The target is a DUF4367 domain-containing protein from the Asgard group.

Target sequence: MITIVNEDWNVNVMRVFPQLKAENLNREMIEIPSQLRGEINIVMVAFQQWQQGLVDSWVPFLESLIEIHENMDYYELPTIRKMNVLYRRFIDGGMRAGIQSRGTRERTITLYIDKDPFKEALDIVTEETIYVYLIDREGKILWETQGGLSEEKAESLETALGDILGTK

Starting binder sequence: QSFVEYVERLIDRVEDALLARNLRAFAADYIEENPDIDDPAVQRELLRDLPAPTALYFEMSAQGEFVGYDKR

Computed backbone of the complex, before any changes:
């Protein structure tokens, strides 16, 4: 049920990507979104092991976009339940061992979080797909989609980028 | 045989390649962080701590959760 009788809900609160502090695979602590390298950033949220293929489908396209758009970058956010430091080191160590490129390690930020409030903040109702957001450094969600790359999604993002960057 | 070689042989018995890779990374970090690896107390801690990540790995893998990342 939509909560429509509350005047506070009628205040136009822009949906904002949650503020998180997490370590990338180059062992650097990153405050998301404020410390992401782009002025605008694609963040790809994935929940399940098989979904790495969906994330990877975006990467060549996003690499071409960041070559064109100097103030843009992208990140991969494997999202995992909260766990203690012993287990986090175990998972991160294995992920680092599977990634040789420093650039790729820097762009991969593993989230070890309570997924329920995170999903609620983003209106995520299923972990059966990935979620792709274009956000600024304040976390304002400028564009979003779900799933692996398609021609329609690539065109949608390019249109959004044209609108965002053309108004500047 | 050295303790490090003993740990490596334990991990070599692991059939799941991704689990084995995760365990090798975990053990290597542990040994590097504990320069007194010949201390029996340090050795006992590592051996005690290896089974817990293994059990977690299988639980997470069975649920389809991330247990690794592999870029080629």
């Amino acid at each position: 049920m939509i909560t429509i009788v509350n005047e506070d809900w009628n205040v136009n609160v822009m949906r904002v990507f949650p503020q998180l502090k997490a370590e990338n695979l180059n062992r650097e602590m990153i405050e998301i979104p404020s410390q992401l390298r782009g002025e605008i950033n694609i963040v790809m949220v994935a929940f399940q092991q098989w979904q790495q293929g969906l994330v990877d489908s975006w990467v060549p396209f996003l690499e071409s976009l960041i070559e064109i758009h100097e103030n843009m970058d992208y990140y991969e956010l494997p999202t995992i339940r909260k766990m203690n430091v012993l287990y986090r080191r175990f998972i991160d160590g294995g992920m680092r061992a599977g990634i040789q490129s420093r650039g790729t390690r820097e762009r991969t930020i593993t989230l070890y979080i309570d997924k329920d409030p995170f999903k609620e903040a983003l209106d995520i109702v299923t972990e059966e797909t990935i979620y792709v957001y274009l956000i600024d450094r304040e976390g304002k969600i400028l564009w979003e989609t779900q799933g692996g790359l398609s021609e329609e999604k690539a065109e949608s993002l390019e249109t959004a980028l044209g609108d965002i960057l053309g108004t500047k | 045989q050295s303790f490090v070689e003993y740990v490596e042989r334990l991990i070599d018995r692991v059939e799941d390649a991704l689990l084995a890779r995760n365990l090798r990374a975990f053990a290597a970090d542990y040994i590097e962080e504990n320069p007194d690896i010949d201390d029996p107390a340090v050795q006992r801690e590592l051996l005690r701590d290896l089974p817990a990540p293994t059990a977690l790995y299988f639980e997470m893998s069975a649920q389809g959760e991330f247990v690794g990342y592999d870029k080629r």

Every structure here is a prediction, and every binding outcome is computed from those structures rather than measured.

## Mutant 1: positions 59 and 69

The binder takes two substitutions, E to F at position 59 and Y to F at position 69. E59, on helix 3, forms a salt bridge with target R81. Y69, in the C-terminal loop, lies against target Q52, E76, P78, M95, I99 and T108, and hydrogen bonds to E76.

Predicted binding is much weaker, so the starting design stays. No reliable bound arrangement emerges to show new contacts. Each phenylalanine removes a polar group that had a partner on the target, and either loss could matter.

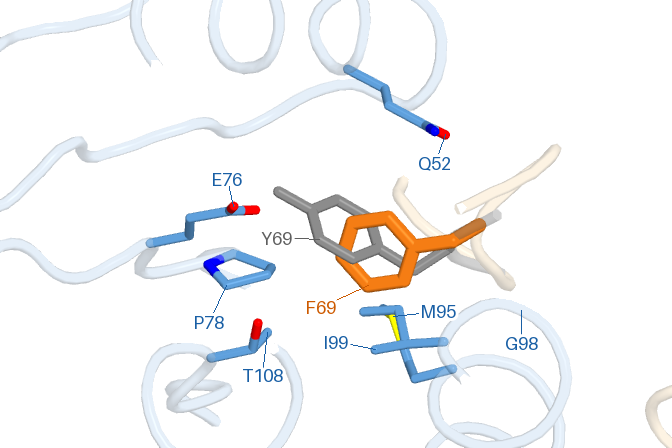
Y to F at binder position 69, with the old side chain in gray, the new one in orange, and target residues including Q52, E76 and M95 in blue. These views use one predicted model apiece and draw its polar contacts as dashes; the text goes by what most predictions agree on, which may be fewer bonds.

## Mutant 2: position 68

Next is G to P at position 68, a loop residue whose backbone hydrogen bonds to target Q49.

The calculation strongly disfavors this mutant and cannot place it on the target with confidence. Proline has no backbone NH to donate and allows few conformations, so it may disrupt the hydrogen bond or the shape of the loop.

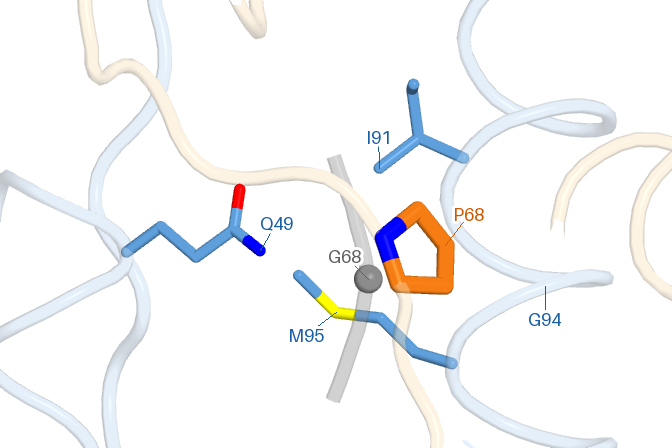
G to P at binder position 68, beside target Q49, I91, G94 and M95.

## Mutant 3: position 66

This substitution is F to D at position 66. The binder's phenylalanine reaches from the loop into a patch made of target A46, F47, Q48, Q49, P78, I80 and M95.

It is predicted to be very harmful, and the modelled complex is too uncertain to give contacts. A short, charged aspartate is probably a poor replacement for a ring that covers so much nonpolar surface.

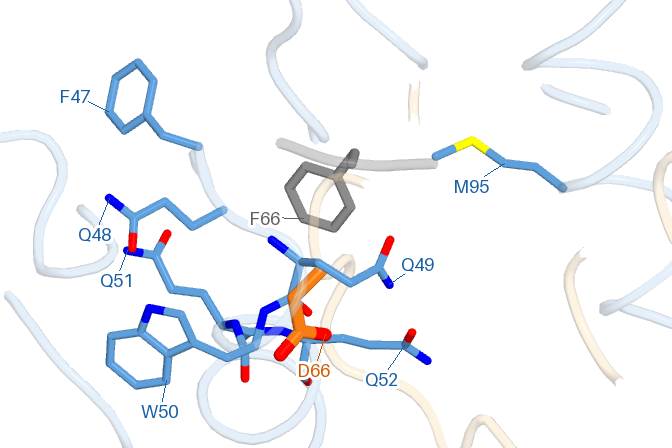
F to D at binder position 66, overlaid on the earlier design's pose near target F47, Q48, Q49 and M95.

## Mutant 4: positions 30 and 49

Here Y to F at position 30, on helix 2, comes with D to S at position 49, on helix 3. Binder Y30 has no lasting contact with the target, and binder D49 only grazes target L86.

Predicted binding is stronger, and both substitutions are carried forward in the best design so far. Neither new side chain touches the target consistently, although binder P53 now meets target L86 and Y87. Removing a charge beside that hydrophobic surface might help helix 3 settle, but the contacts do not reveal which substitution is responsible.

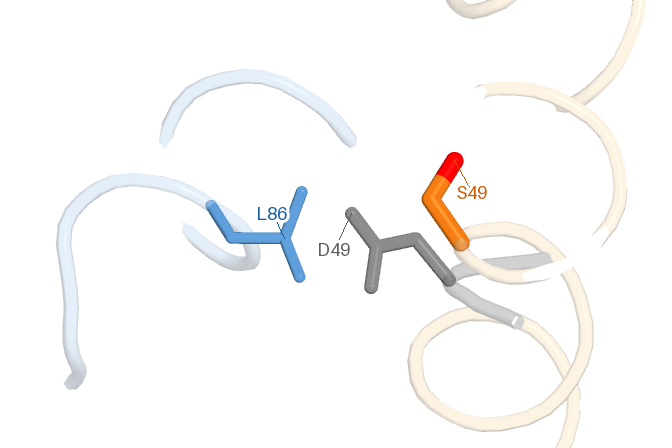
D to S at binder position 49, with target L86.

## Mutant 5: position 66

The substitution is F to Q at position 66. In the best design so far, this ring rests against target A46 through Q49, P78 and I80.

Predicted binding is far weaker, with no trustworthy placement of the binder. Glutamine is neutral and longer than aspartate, yet it also fares badly. The shared problem is therefore likely to be the loss of a large hydrophobic ring, whatever the charge of its replacement.

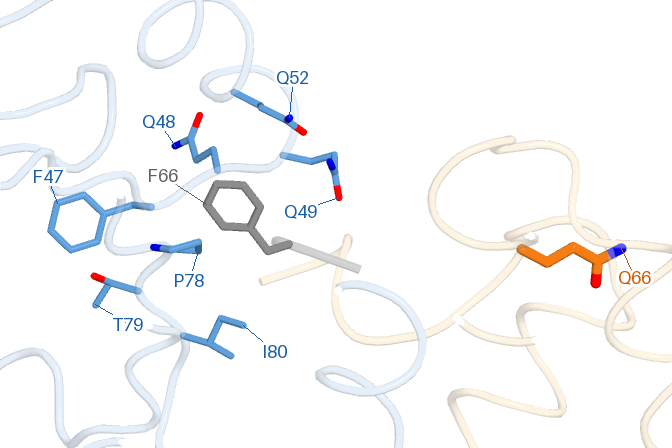
F to Q at binder position 66, superimposed on the earlier design's pose among target F47, Q49, P78 and I80.

## Mutant 6: position 21

On helix 2, the mutant has R to Q at position 21. The arginine hydrogen bonds to the backbone of target G94 and leans on target A97.

The swap is predicted to be harmless, but it offers no gain and is not kept. Glutamine makes both of the same contacts, which suggests that a long polar side chain is enough here without a positive charge.

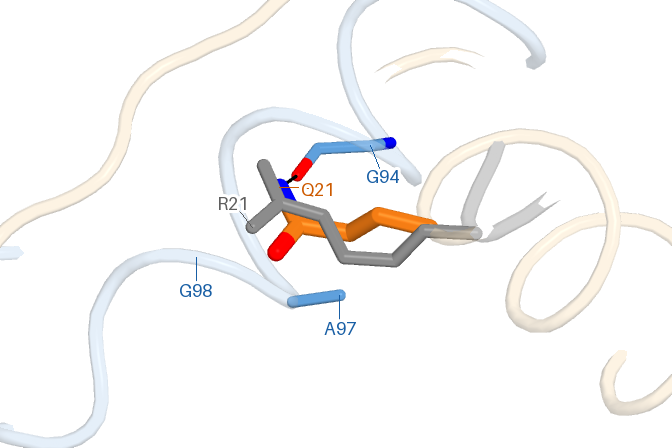
R to Q at binder position 21, facing target G94, A97 and G98.

## Mutant 7: position 65

Now comes E to S at position 65, where the loop's glutamate lies alongside target R81 and forms a salt bridge with it.

Predicted binding is about the same, and E65 stays. The serine only brushes target F47, Q49 and I80, while some helix 3 contacts shift. The salt bridge appears dispensable, perhaps because binder E59 also pairs with target R81.

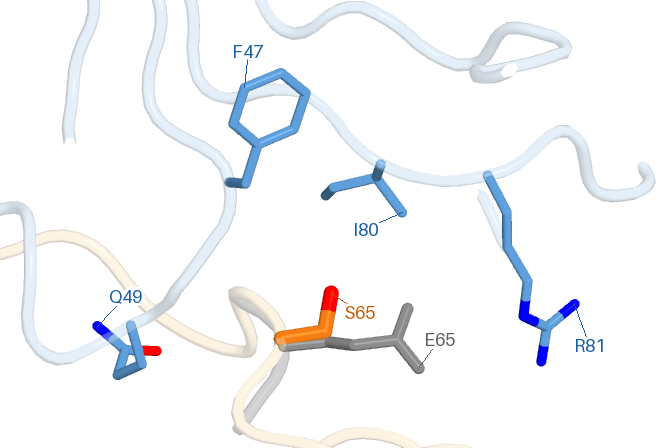
E to S at binder position 65, near target F47, Q49, I80 and R81.

## Mutant 8: positions 56 and 65

This mutant combines L to Q at position 56 with E to V at position 65. L56, on helix 3, sits against target M83 and Y87, while E65 pairs with target R81.

The combination is disfavored by the calculation. Binder Q56 still touches the same two residues and binder V65 meets target I80, but binder E59 also loses its salt bridge to target R81. The cost could come from putting an amide on a hydrophobic surface, from depriving that arginine of both acidic partners, or from both.

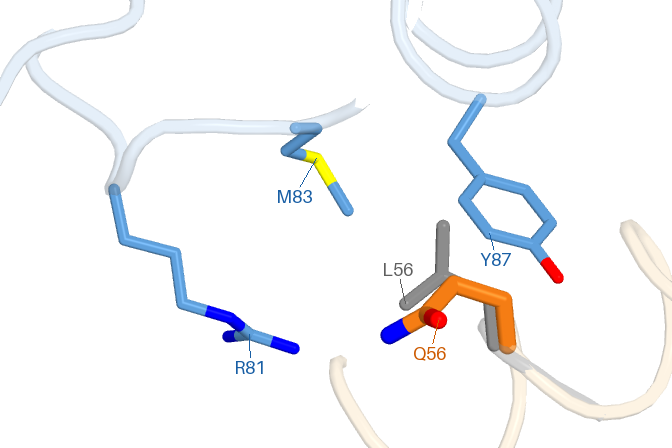
L to Q at binder position 56, with target R81, M83 and Y87.

## Mutant 9: position 65

With E to Y at position 65, an aromatic ring replaces the glutamate that bridges to target R81.

The calculation has no clear preference, so the best design so far is unchanged. The tyrosine makes only glancing contact with target F47, Q49, K115 and E127. Its extra bulk seems to be accommodated without finding a pocket to fill.

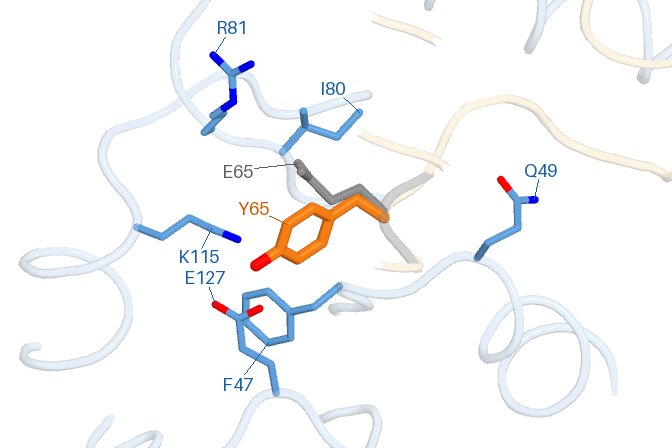
E to Y at binder position 65, among target F47, Q49, R81, K115 and E127.

## Mutant 10: positions 68 and 69

Two loop neighbors change: G to D at position 68 and Y to A at position 69. G68 bonds through its backbone to target Q49. Y69 touches target Q52, E76, P78, M95 and T108, with a hydrogen bond to E76.

Together they are predicted to be very harmful. D68 keeps the backbone bond, but A69 reaches only target M95 and I99. Hydrogen bonds from binder R21 to target G94 and from binder D70 to target Q52 also disappear. Emptying the tyrosine's site plausibly loosens the loop, though the aspartate may contribute too.

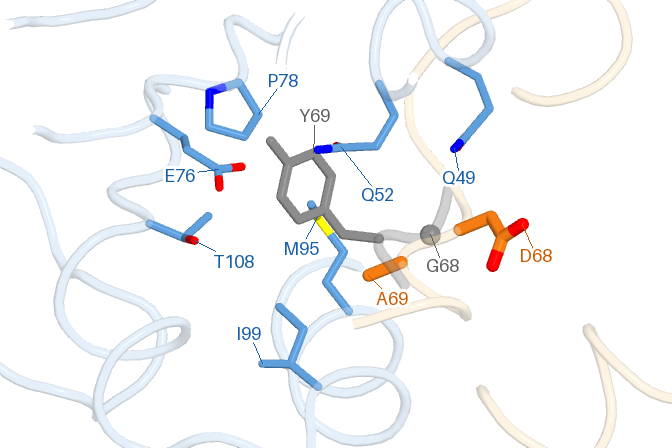
G to D at binder position 68 and Y to A at position 69, with target Q49, Q52, E76, M95 and I99.

## Mutant 11: position 64

Early in the loop is G to S at position 64. The glycine shares a backbone-to-backbone hydrogen bond with target Q49.

Predicted binding hardly moves, and the serine is not adopted. It preserves the hydrogen bond and adds contact with target Q48. Because the bond uses main-chain atoms, a small side chain can apparently be added without disturbing it.

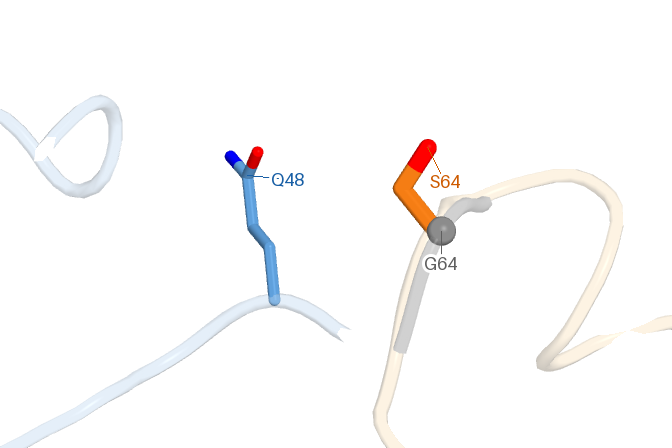
G to S at binder position 64, next to target Q48.

## Mutant 12: position 71

Near the binder's C terminus is K to R at position 71. The lysine forms salt bridges with target D56 and E76, bonds backbone to backbone with target G98, and touches target I99 and T104.

This one is predicted to be harmless, with no advantage that would displace the lysine. Arginine retains all of those interactions except the contact with I99. Either long, positive side chain seems to suit this acidic spot.

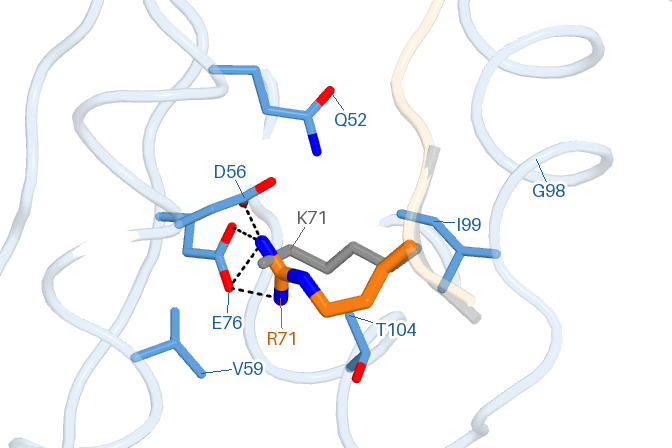
K to R at binder position 71, with target D56, E76, G98, I99 and T104.

## Mutant 13: position 69

This time Y to F at position 69 comes alone. It removes the hydroxyl from a tyrosine that hydrogen bonds to target E76 and nestles among target Q52, P78, M95 and T108.

Predicted binding is weaker than for the best design so far. The phenylalanine touches target Q52, M95, G98 and I99, but no longer E76, P78 or T108, and helix 3 loses some packing. The hydroxyl likely both supplies a hydrogen bond and holds the ring in position.

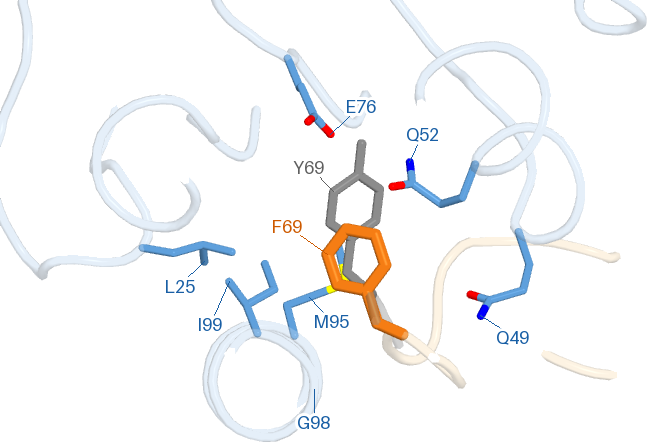
Y to F at binder position 69, surrounded by target Q52, E76, M95, G98 and I99.

## Mutant 14: positions 64 and 68

Both loop glycines are replaced, by G to H at position 64 and G to D at position 68. Each makes a backbone hydrogen bond to target Q49.

The calculation disfavors the pair. Both bonds survive, so the local contacts do not explain the result, although binder P53 and L56 lose touch with target Y87 and M83, respectively. Larger side chains may strain a loop shaped around glycine, but neither substitution is tested alone.

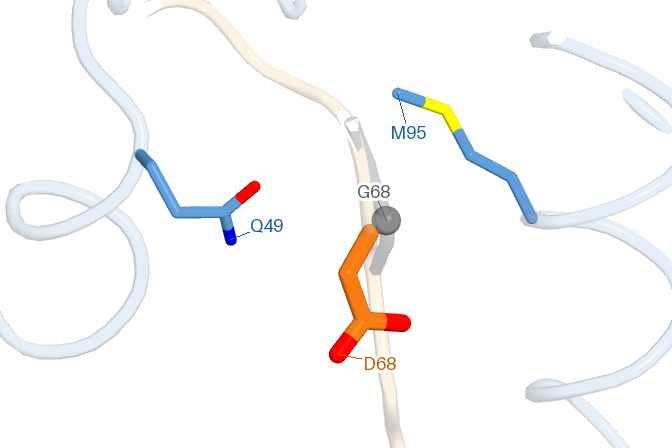
G to D at binder position 68, near target Q49 and M95.

## Mutant 15: position 69

With Y to E at position 69, an acid replaces the ring that contacts target Q52, P78, M95 and T108 and hydrogen bonds to target E76.

The substitution is predicted to be harmful. The glutamate touches target Q52, M95 and I99, while binder R21 and D70 lose their hydrogen bonds to the target. It lacks the ring and may be repelled by target E76. Phenylalanine, alanine and glutamate all miss target E76, P78 and T108, suggesting that this site needs ring and hydroxyl together.

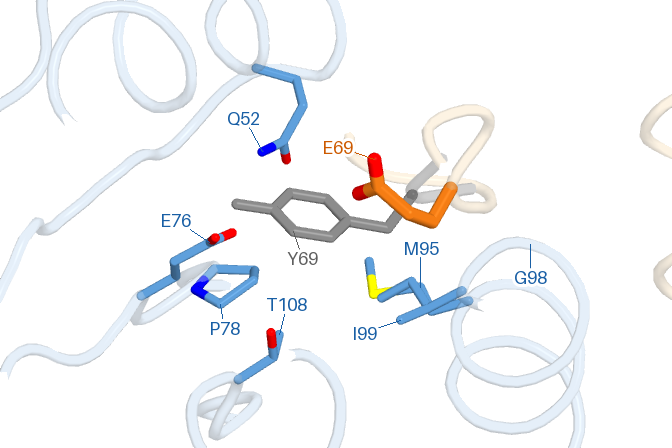
Y to E at binder position 69, with target Q52, E76, P78, M95 and T108.

## Mutant 16: position 53

On helix 3, the substitution is P to L at position 53. The proline lies against target L86, Y87 and F90.

This mutant is favored by the calculation and becomes the best design so far. Leucine touches the same residues. Elsewhere, binder F66 regains target M95, while binder A25, A52 and L56 lose contact with target G93, Y87 and M83, respectively. The benefit may come from a better fit to the hydrophobic patch, or from a more regular helix once the backbone NH is restored.

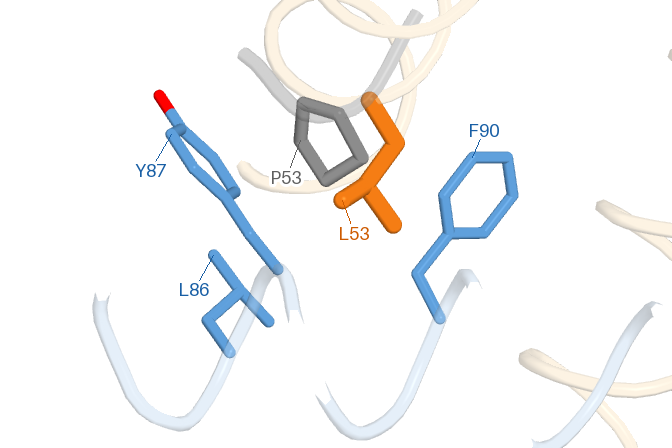
P to L at binder position 53, against target L86, Y87 and F90.

## Mutant 17: position 65

The design carrying L53 now takes E to W at position 65, replacing the glutamate that pairs with target R81.

Predicted binding is essentially unchanged, and the glutamate is retained. Tryptophan rests against the arginine but cannot form a salt bridge. Since serine, tyrosine and tryptophan all make little difference, this side chain probably contributes little by itself.

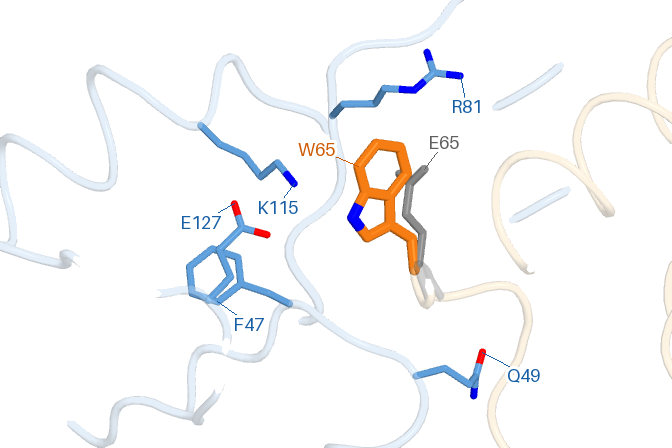
E to W at binder position 65, with target F47, Q49, R81, K115 and E127.

## What the predictions favor

The best design overall is mutant 16, with Y to F at position 30, D to S at position 49 and P to L at position 53. Its predicted binding is much stronger than the starting design's, and its interface is modelled with confidence.

Final binder sequence: QSFVEYVERLIDRVEDALLARNLRAFAADFIEENPDIDDPAVQRELLRSLPALTALYFEMSAQGEFVGYDKR

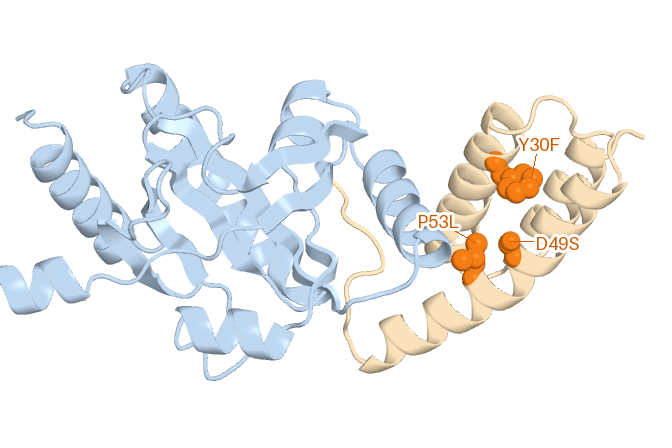
The final complex, with the target in pale blue, the binder in pale orange, and side chains that differ from the start as orange spheres.

The predictions favor a binder that covers the target's hydrophobic surface around L86, Y87 and F90 with two helices. Binder L23, F26, L53, L56, Y57 and M60 supply that packing, and leucine is preferred to proline at position 53. Binder F30 and S49 are favored as a pair. Around this patch, binder D29, E33 and E59 meet target arginines, though none is tested alone.

In the binder's loop, the calculation favors a large hydrophobic ring at position 66 and a tyrosine at position 69 that can hydrogen bond to target E76. Lysine or arginine at position 71 suits target D56 and E76. There is more freedom at binder position 65, while position 21 accepts glutamine and position 64 accepts serine.

The binder changes to avoid, by these predictions, are polar replacements for F66, loss of the Y69 hydroxyl or ring, and proline at position 68. Glycine remains the safest choice there, since both mutants with aspartate at 68 are disfavored, although each carries a second substitution. The same caution applies to glutamine at position 56 combined with valine at position 65.